Shaping a minibinder against ribulose-phosphate 3-epimerase

Ribulose-phosphate 3-epimerase is an enzyme of the pentose phosphate pathway that interconverts ribulose 5-phosphate and xylulose 5-phosphate. The site considered here is a mostly helical surface where prolines, a valine, a leucine and a phenylalanine lie among glutamates and lysines.

The target sequence is: MVQAKIAPSLLAGDFANLEKEVGRMLKYGSDWLHVDVMDAQFVPNLTIGPIVVKAMRNHYTKEEAFFDCHLMVIEPERYIDQLADAGASLFCFHYEATEKHEEIISRAHEKGMLVGCALKPKTPVEVILPFVEKLDMVLVMTVEPGKGGQSFMPECLPKVEFLRKKYPTLNVEVDGGLSLKTVDAAADAGANVIVAGTAVFHAQSPEEVISGLRNSVMKAQETKPWFK

The starting binder, 90 residues long, is: GGSLSPEEAKKLIEFLRKLYEKYERKAKEDPKNEFVYFQMMFLSRKSAEAVMEGDVEKAKENMRLLLMFMREHPKLADEEAMKKLEVLSQ

A model of the two together, with the target as the first chain:
């Protein structure tokens, strides 16, 4: 059985006040905090790295805050030790960013992190099947990584449903264009980890949005046989 | 207009249901291409669901996606169905 997990993307928050933003999202009932690490090489934007993750970790224990680190970087194997030392909870690398997939999984697990693998919209799900049972999570991108303002891509949902049907207990995360308007489609397909940025941070009531996103996943789990 | 008569909706749903069943059988017969057939099954079902909800534009969007996936895999897709989807999805 997988649990519904809501992971607000700190990218939509105030980077000058990340300690406060983490605290707010936890207060509003978030399960994970989605941390977007971009290197300006895998994607056009440059964001934050292990030093900033460490700064946030200095204010919140691993029991208080789960840092779901999404590495949109080339050669992600270079950052395993640094992110582990910084206190990341989950190390999510892009399949397309490296050839060293199983090495990364083994090393990140040895360092005490959970491990995820992300797929770009056009990357077929078959590419991860040789090692998917070693993963703690798969992130199915529903927009192209690294670009803001993109609309949710429902054509990515067959990958979500395929993974859910074959791997009933796998965490399946979706990231890109998630809101109260789009979450039902993702949840019905079998996603249980929902990343949302502006839909949460810029809402009149972020707490009500987080609750609504969670309720969509829980409702889908009650009505879809592949969760039981 | 932008709506389907009950008769048109019934015929479209039956066409989409038959596509779903066809690709479900093909997935069992050709497991190395399981995910490709799964994509076609998924979109056939979502298109039919949109028709049942009366959401013609959502049905057309899903049928356009279905056609796109079929065109990416012409050896595995039903050519007759692609021709029908091209007309039905505009």

The binder's second helix lies across target Pro158, Glu161 and Phe162, while its third helix approaches target Glu155. Each trial mutates the working design, the best so far, and is compared with it. All structures are predictions, and every outcome is a computational model's assessment of them rather than a measurement.

Trial 1 is F35W/F42I, both in the second helix. Binder Phe35 nestles among target Val125, Glu126, Pro158, Lys159 and Phe162, and binder Phe42 covers target Leu157, Pro158 and Glu161. The variant ranks far worse and cannot be placed reliably on the target. Tryptophan may be too bulky for the first site, or isoleucine too short for the second; the pair does not tell us which.

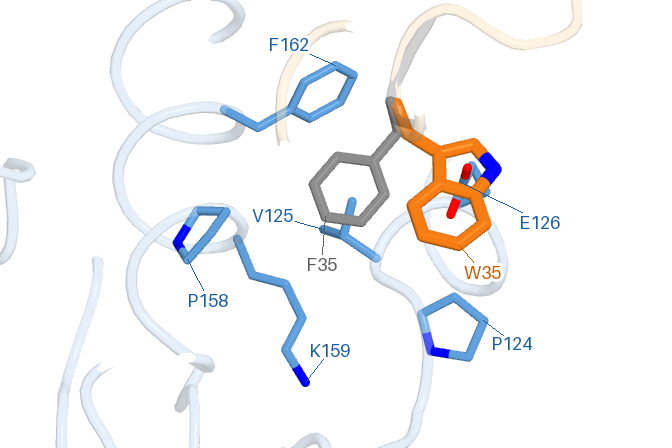
F35W overlaid on the earlier pose near target Val125, Pro158 and Phe162, with the old side chain gray, the new one orange and target residues blue. The close-ups each come from a single predicted structure, whose polar contacts are dashed; the text counts only contacts that most of the models share.

Trial 2 makes E34I/F35D/R45I/L65R. Besides Phe35, it replaces binder Glu34, which rests against target Phe162 and forms a salt bridge with Lys166; binder Arg45, which pairs with target Glu161; and binder Leu65, which meets target Glu155. It ranks far worse, with no dependable binding arrangement. Losing salt bridges and putting a carboxylate on a partly nonpolar patch could each be costly.

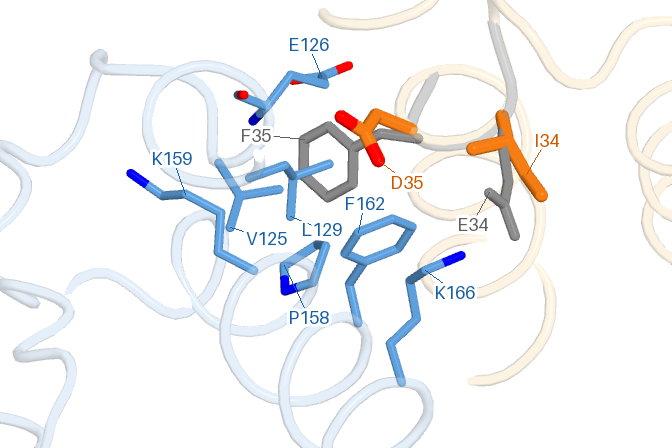
F35D and E34I overlaid on the earlier pose, with target Val125, Pro158, Phe162 and Lys166.

In trial 3, F35L/F38L exchanges two aromatic rings for leucines. Binder Phe38 lies against target Glu161, Phe162 and Lys165, sharing Phe162 with binder Phe35. The result ranks far worse, and its placement is uncertain. Leucine is still hydrophobic, so the size or flat face of a ring probably matters at one or both positions.

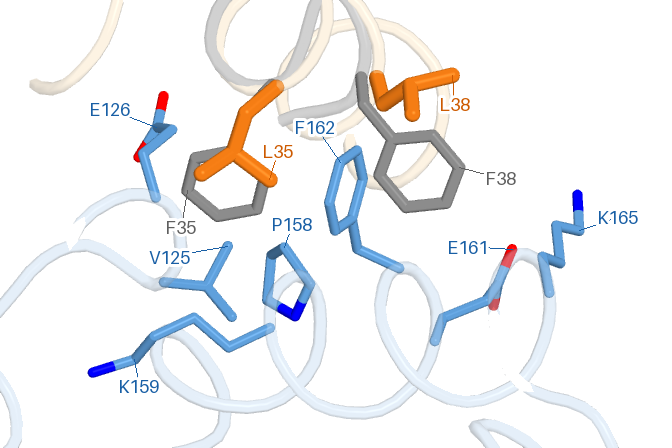
F35L and F38L superimposed on the earlier pose, around target Pro158, Phe162 and Lys165.

Trial 4, F38W/F69Y, enlarges the ring beside target Phe162 and Lys165 and adds a hydroxyl to binder Phe69, a third-helix residue that grazes target Glu155 and Pro158. This ranks far worse and yields no trustworthy complex. The indole may not fit where the phenyl ring does, although the tyrosine could also contribute.

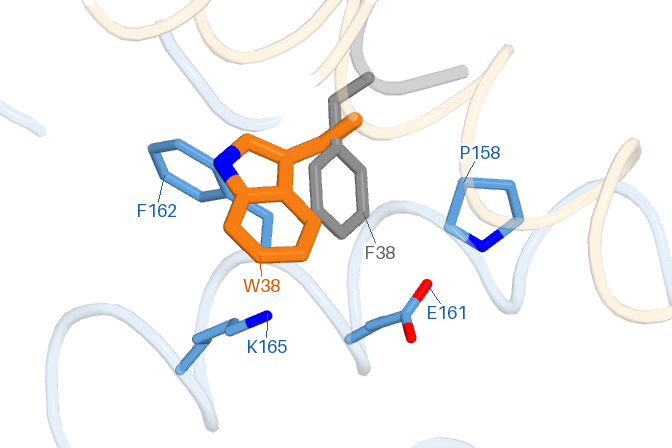
F38W beside target Pro158, Glu161, Phe162 and Lys165.

Trial 5 makes F35K alone, replacing the ring that sits between target Val125, Pro158 and Phe162. It ranks far worse, and the model finds no convincing position for the binder. Lysine might in principle reach target Glu126, but it gives up broad nonpolar contact and brings a positive charge near target Lys159, which likely outweighs any gain.

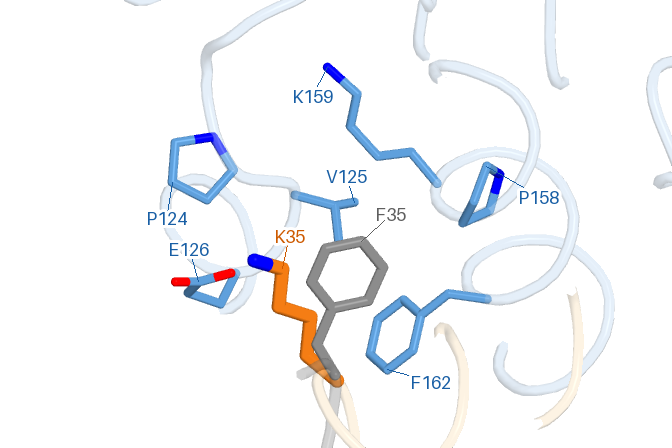
F35K among target Val125, Glu126, Pro158, Lys159 and Phe162.

Trial 6 is E34W, at the binder glutamate that touches target Phe162 and pairs with Lys166. The mutation ranks far worse, leaving no reliable contacts to inspect. A nearby phenylalanine can make an aromatic replacement look attractive, but tryptophan cannot keep the salt bridge and may crowd the site.

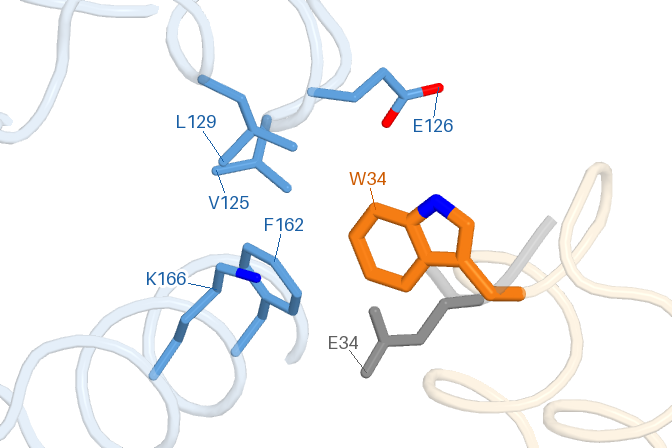
E34W near target Leu129, Phe162 and Lys166.

Trial 7 takes F69Y by itself, altering the ring that lightly brushes target Glu155 and Pro158. The variant ranks worse. Binder Tyr69 keeps no consistent contact with the target, perhaps because its hydroxyl is better accommodated in water. Since trial 4 falls further, F38W probably carries a penalty of its own.

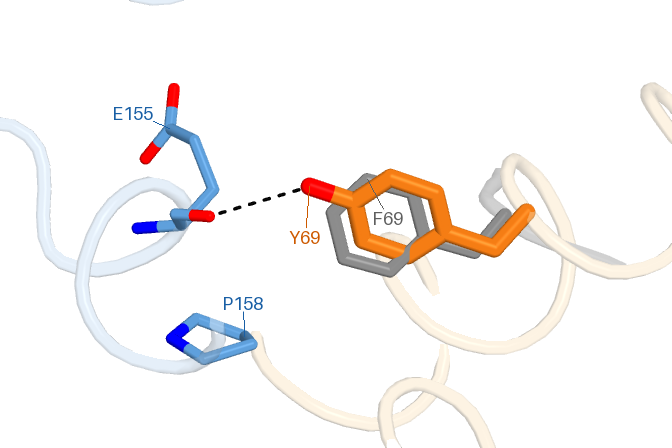
F69Y with target Glu155 and Pro158.

Trial 8 introduces M41Q/E79K in the binder's second and fourth helices, where neither original residue makes lasting contact with the target. It ranks better and becomes the working design. The new side chains also stay off the target, but binder Gln39 now meets target Pro158 and binder Leu65 reaches target Pro154. Binder Arg45 also comes near the like charge of target Lys165. A small shift in how the helices sit may explain the gain, though neither mutation can be credited alone.

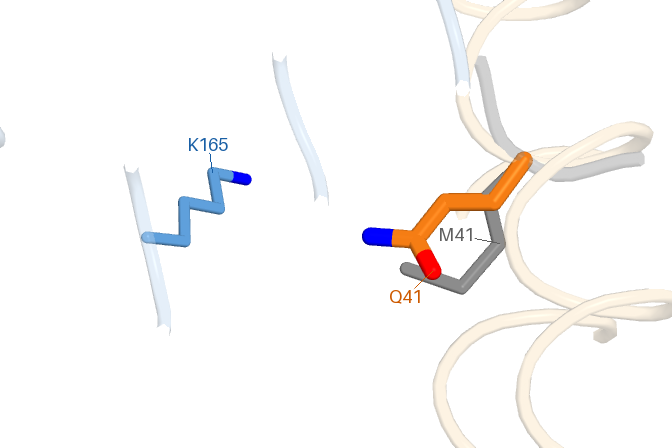
M41Q shown with target Lys165.

Trial 9, R45E, reverses the charge of the binder residue that pairs with target Glu161 and lies close to Lys165. It ranks far worse, and the binder's position becomes indeterminate. Any attraction to the lysine appears insufficient to offset turning a salt bridge into repulsion between two carboxylates.

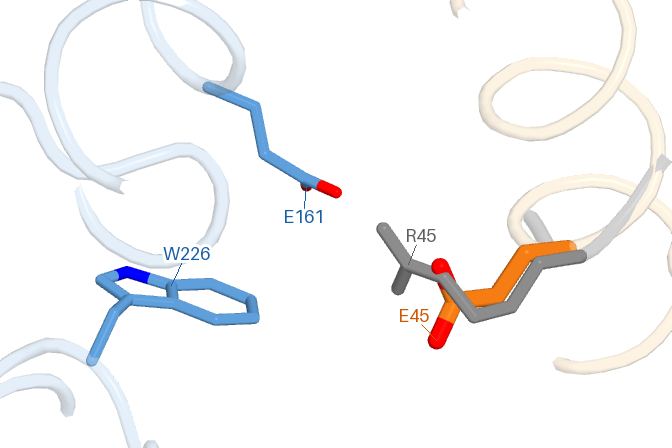
R45E laid onto the earlier pose, with target Glu161 and Trp226.

Trial 10 combines E34R/F35L/F38Y/R45Y, changing the binder's partners for target Lys166 and Glu161 along with the rings that flank target Pro158 and Phe162. The combination ranks far worse and gives no credible docked structure. Disrupted charge pairing and altered packing are both plausible causes, and they cannot be separated here.

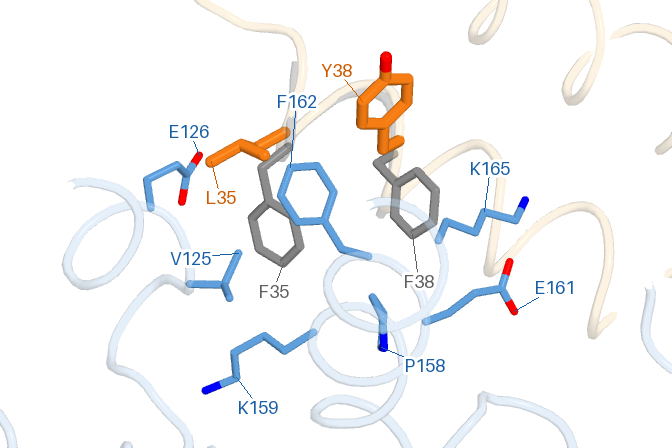
F35L and F38Y overlaid on the earlier pose near target Pro158, Glu161 and Phe162.

In trial 11 the mutations are E34D/F38R/L65Q/F69D. They shorten the acid that pairs with target Lys166, replace a ring lying on target Phe162, and change binder Leu65 and Phe69, which both now rest against target Glu155. This ranks far worse, with no well-defined complex. Trading so much nonpolar surface for polar and charged groups probably undermines the packing, and binder Asp69 could repel target Glu155.

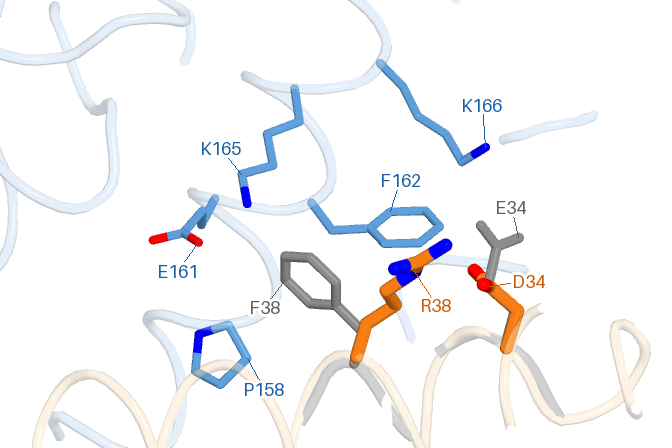
F38R and E34D superimposed on the earlier pose, beside target Glu161, Phe162, Lys165 and Lys166.

Trial 12 is L65I, which swaps the binder leucine against target Pro154 and Glu155 for its isomer. The variant ranks far better and is carried forward. Binder Ile65 touches the same target residues, while binder Phe69 gains contact with target Pro158. Isoleucine branches closer to the backbone, which may seat the third helix more snugly, although so modest a change in contacts only partly explains so large an effect.

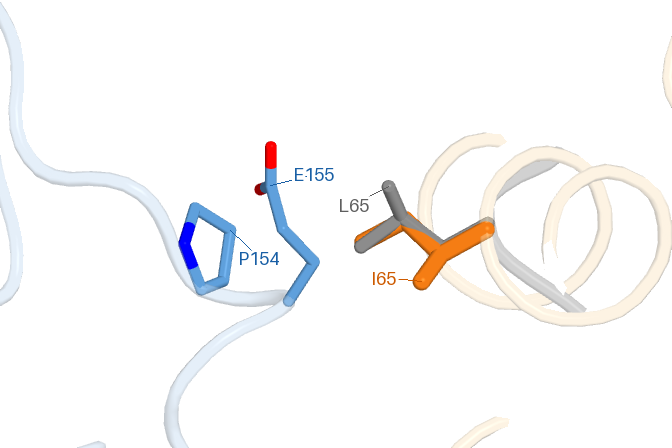
L65I against target Pro154 and Glu155.

Trial 13 makes S5T/L16F/M40F/L43T, spread over a loop and the binder's first two helices. Of the original residues only Leu43 reaches the target, just skimming Pro158. The set ranks better and becomes the working design. None of the new residues holds a steady contact with the target, yet binder Phe35 now extends to target Pro124. The benefit may come indirectly from repacking within the binder, and it cannot be assigned to any one mutation.

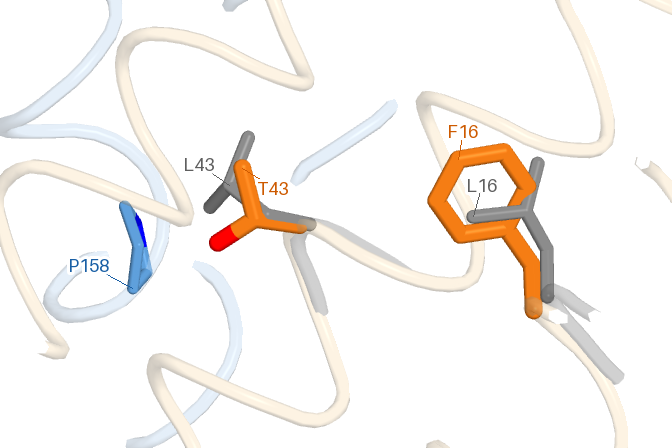
L43T and L16F shown with target Pro158.

Trial 14, K32H/R45I, changes a binder loop lysine in glancing contact with target Glu126 and the arginine paired with target Glu161. It ranks worse. Neither replacement stays in touch with the target, and binder Phe35 loses its contact with target Pro124. The missing salt bridge is a likely cause, consistent with trial 9, though the histidine may share responsibility.

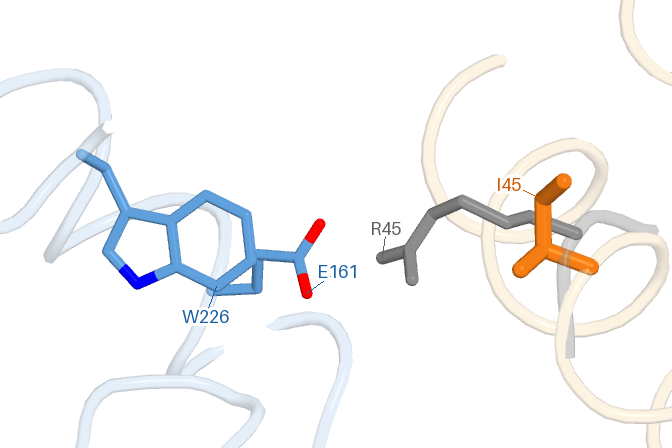
R45I with target Glu161 and Trp226.

Trial 15 makes E34R alone, at the binder glutamate that leans on target Phe162 and bridges to Lys166. The mutation ranks far worse, and no secure placement emerges. Arginine would face a like charge in the lysine. Together with trial 6, this suggests that the position depends on its negative charge, its moderate size, or both.

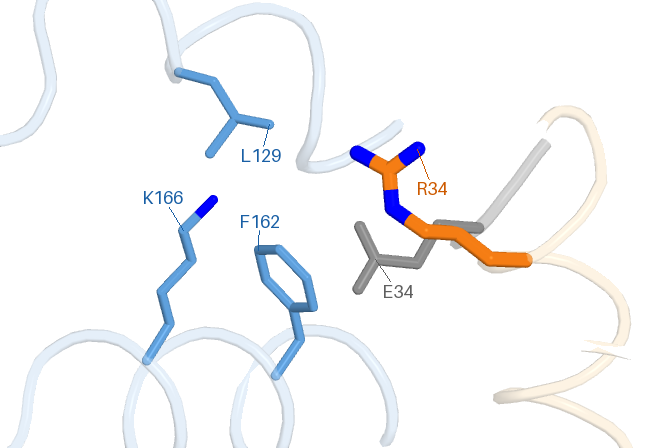
E34R near target Leu129, Phe162 and Lys166.

The best design overall is the one from trial 13, which carries S5T/L16F/M40F/M41Q/L43T/L65I/E79K. It ranks far better than the start, and its interface is predicted with confidence.

Its sequence is: GGSLTPEEAKKLIEFFRKLYEKYERKAKEDPKNEFVYFQFQFTSRKSAEAVMEGDVEKAKENMRILLMFMREHPKLADKEAMKKLEVLSQ

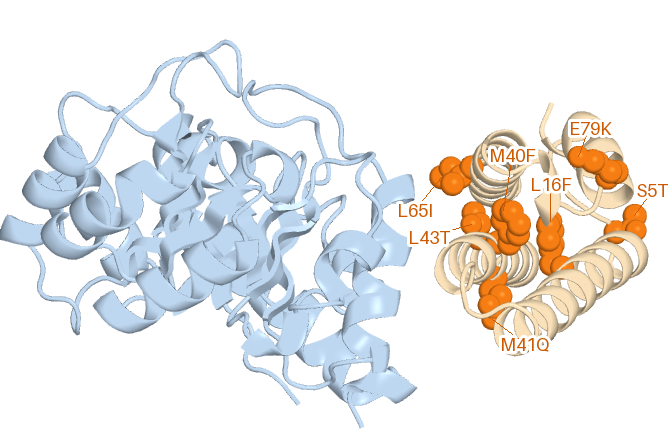
The whole final complex, with the target pale blue, the binder pale orange and side chains that differ from the start as orange spheres.

For this target, the predictions favor a helix that presents phenylalanines at binder positions 35, 38 and 42 to the surface around target Pro158 and Phe162. Every variant that alters these rings ranks far worse, whether the replacement is larger, aliphatic or charged, although only position 35 is tested alone. Around them the predictions favor complementary charges, with binder Glu34 facing target Lys166 and binder Arg45 facing target Glu161. Reversing either charge, or trading it for a hydrophobic side chain, is best avoided.

On the binder's third helix, the favored arrangement is nonpolar: Ile65, Met68 and Phe69 together cover target Pro154, Glu155 and Pro158, with isoleucine much preferred to leucine at 65 and phenylalanine preferred to tyrosine at 69. Binder Gln39 adds contact with target Pro158 from the second helix. The gains in predicted binding come from preserving the aromatic rings and salt bridges while adjusting side-chain shape beside them and varying residues that have little or no direct contact with the target.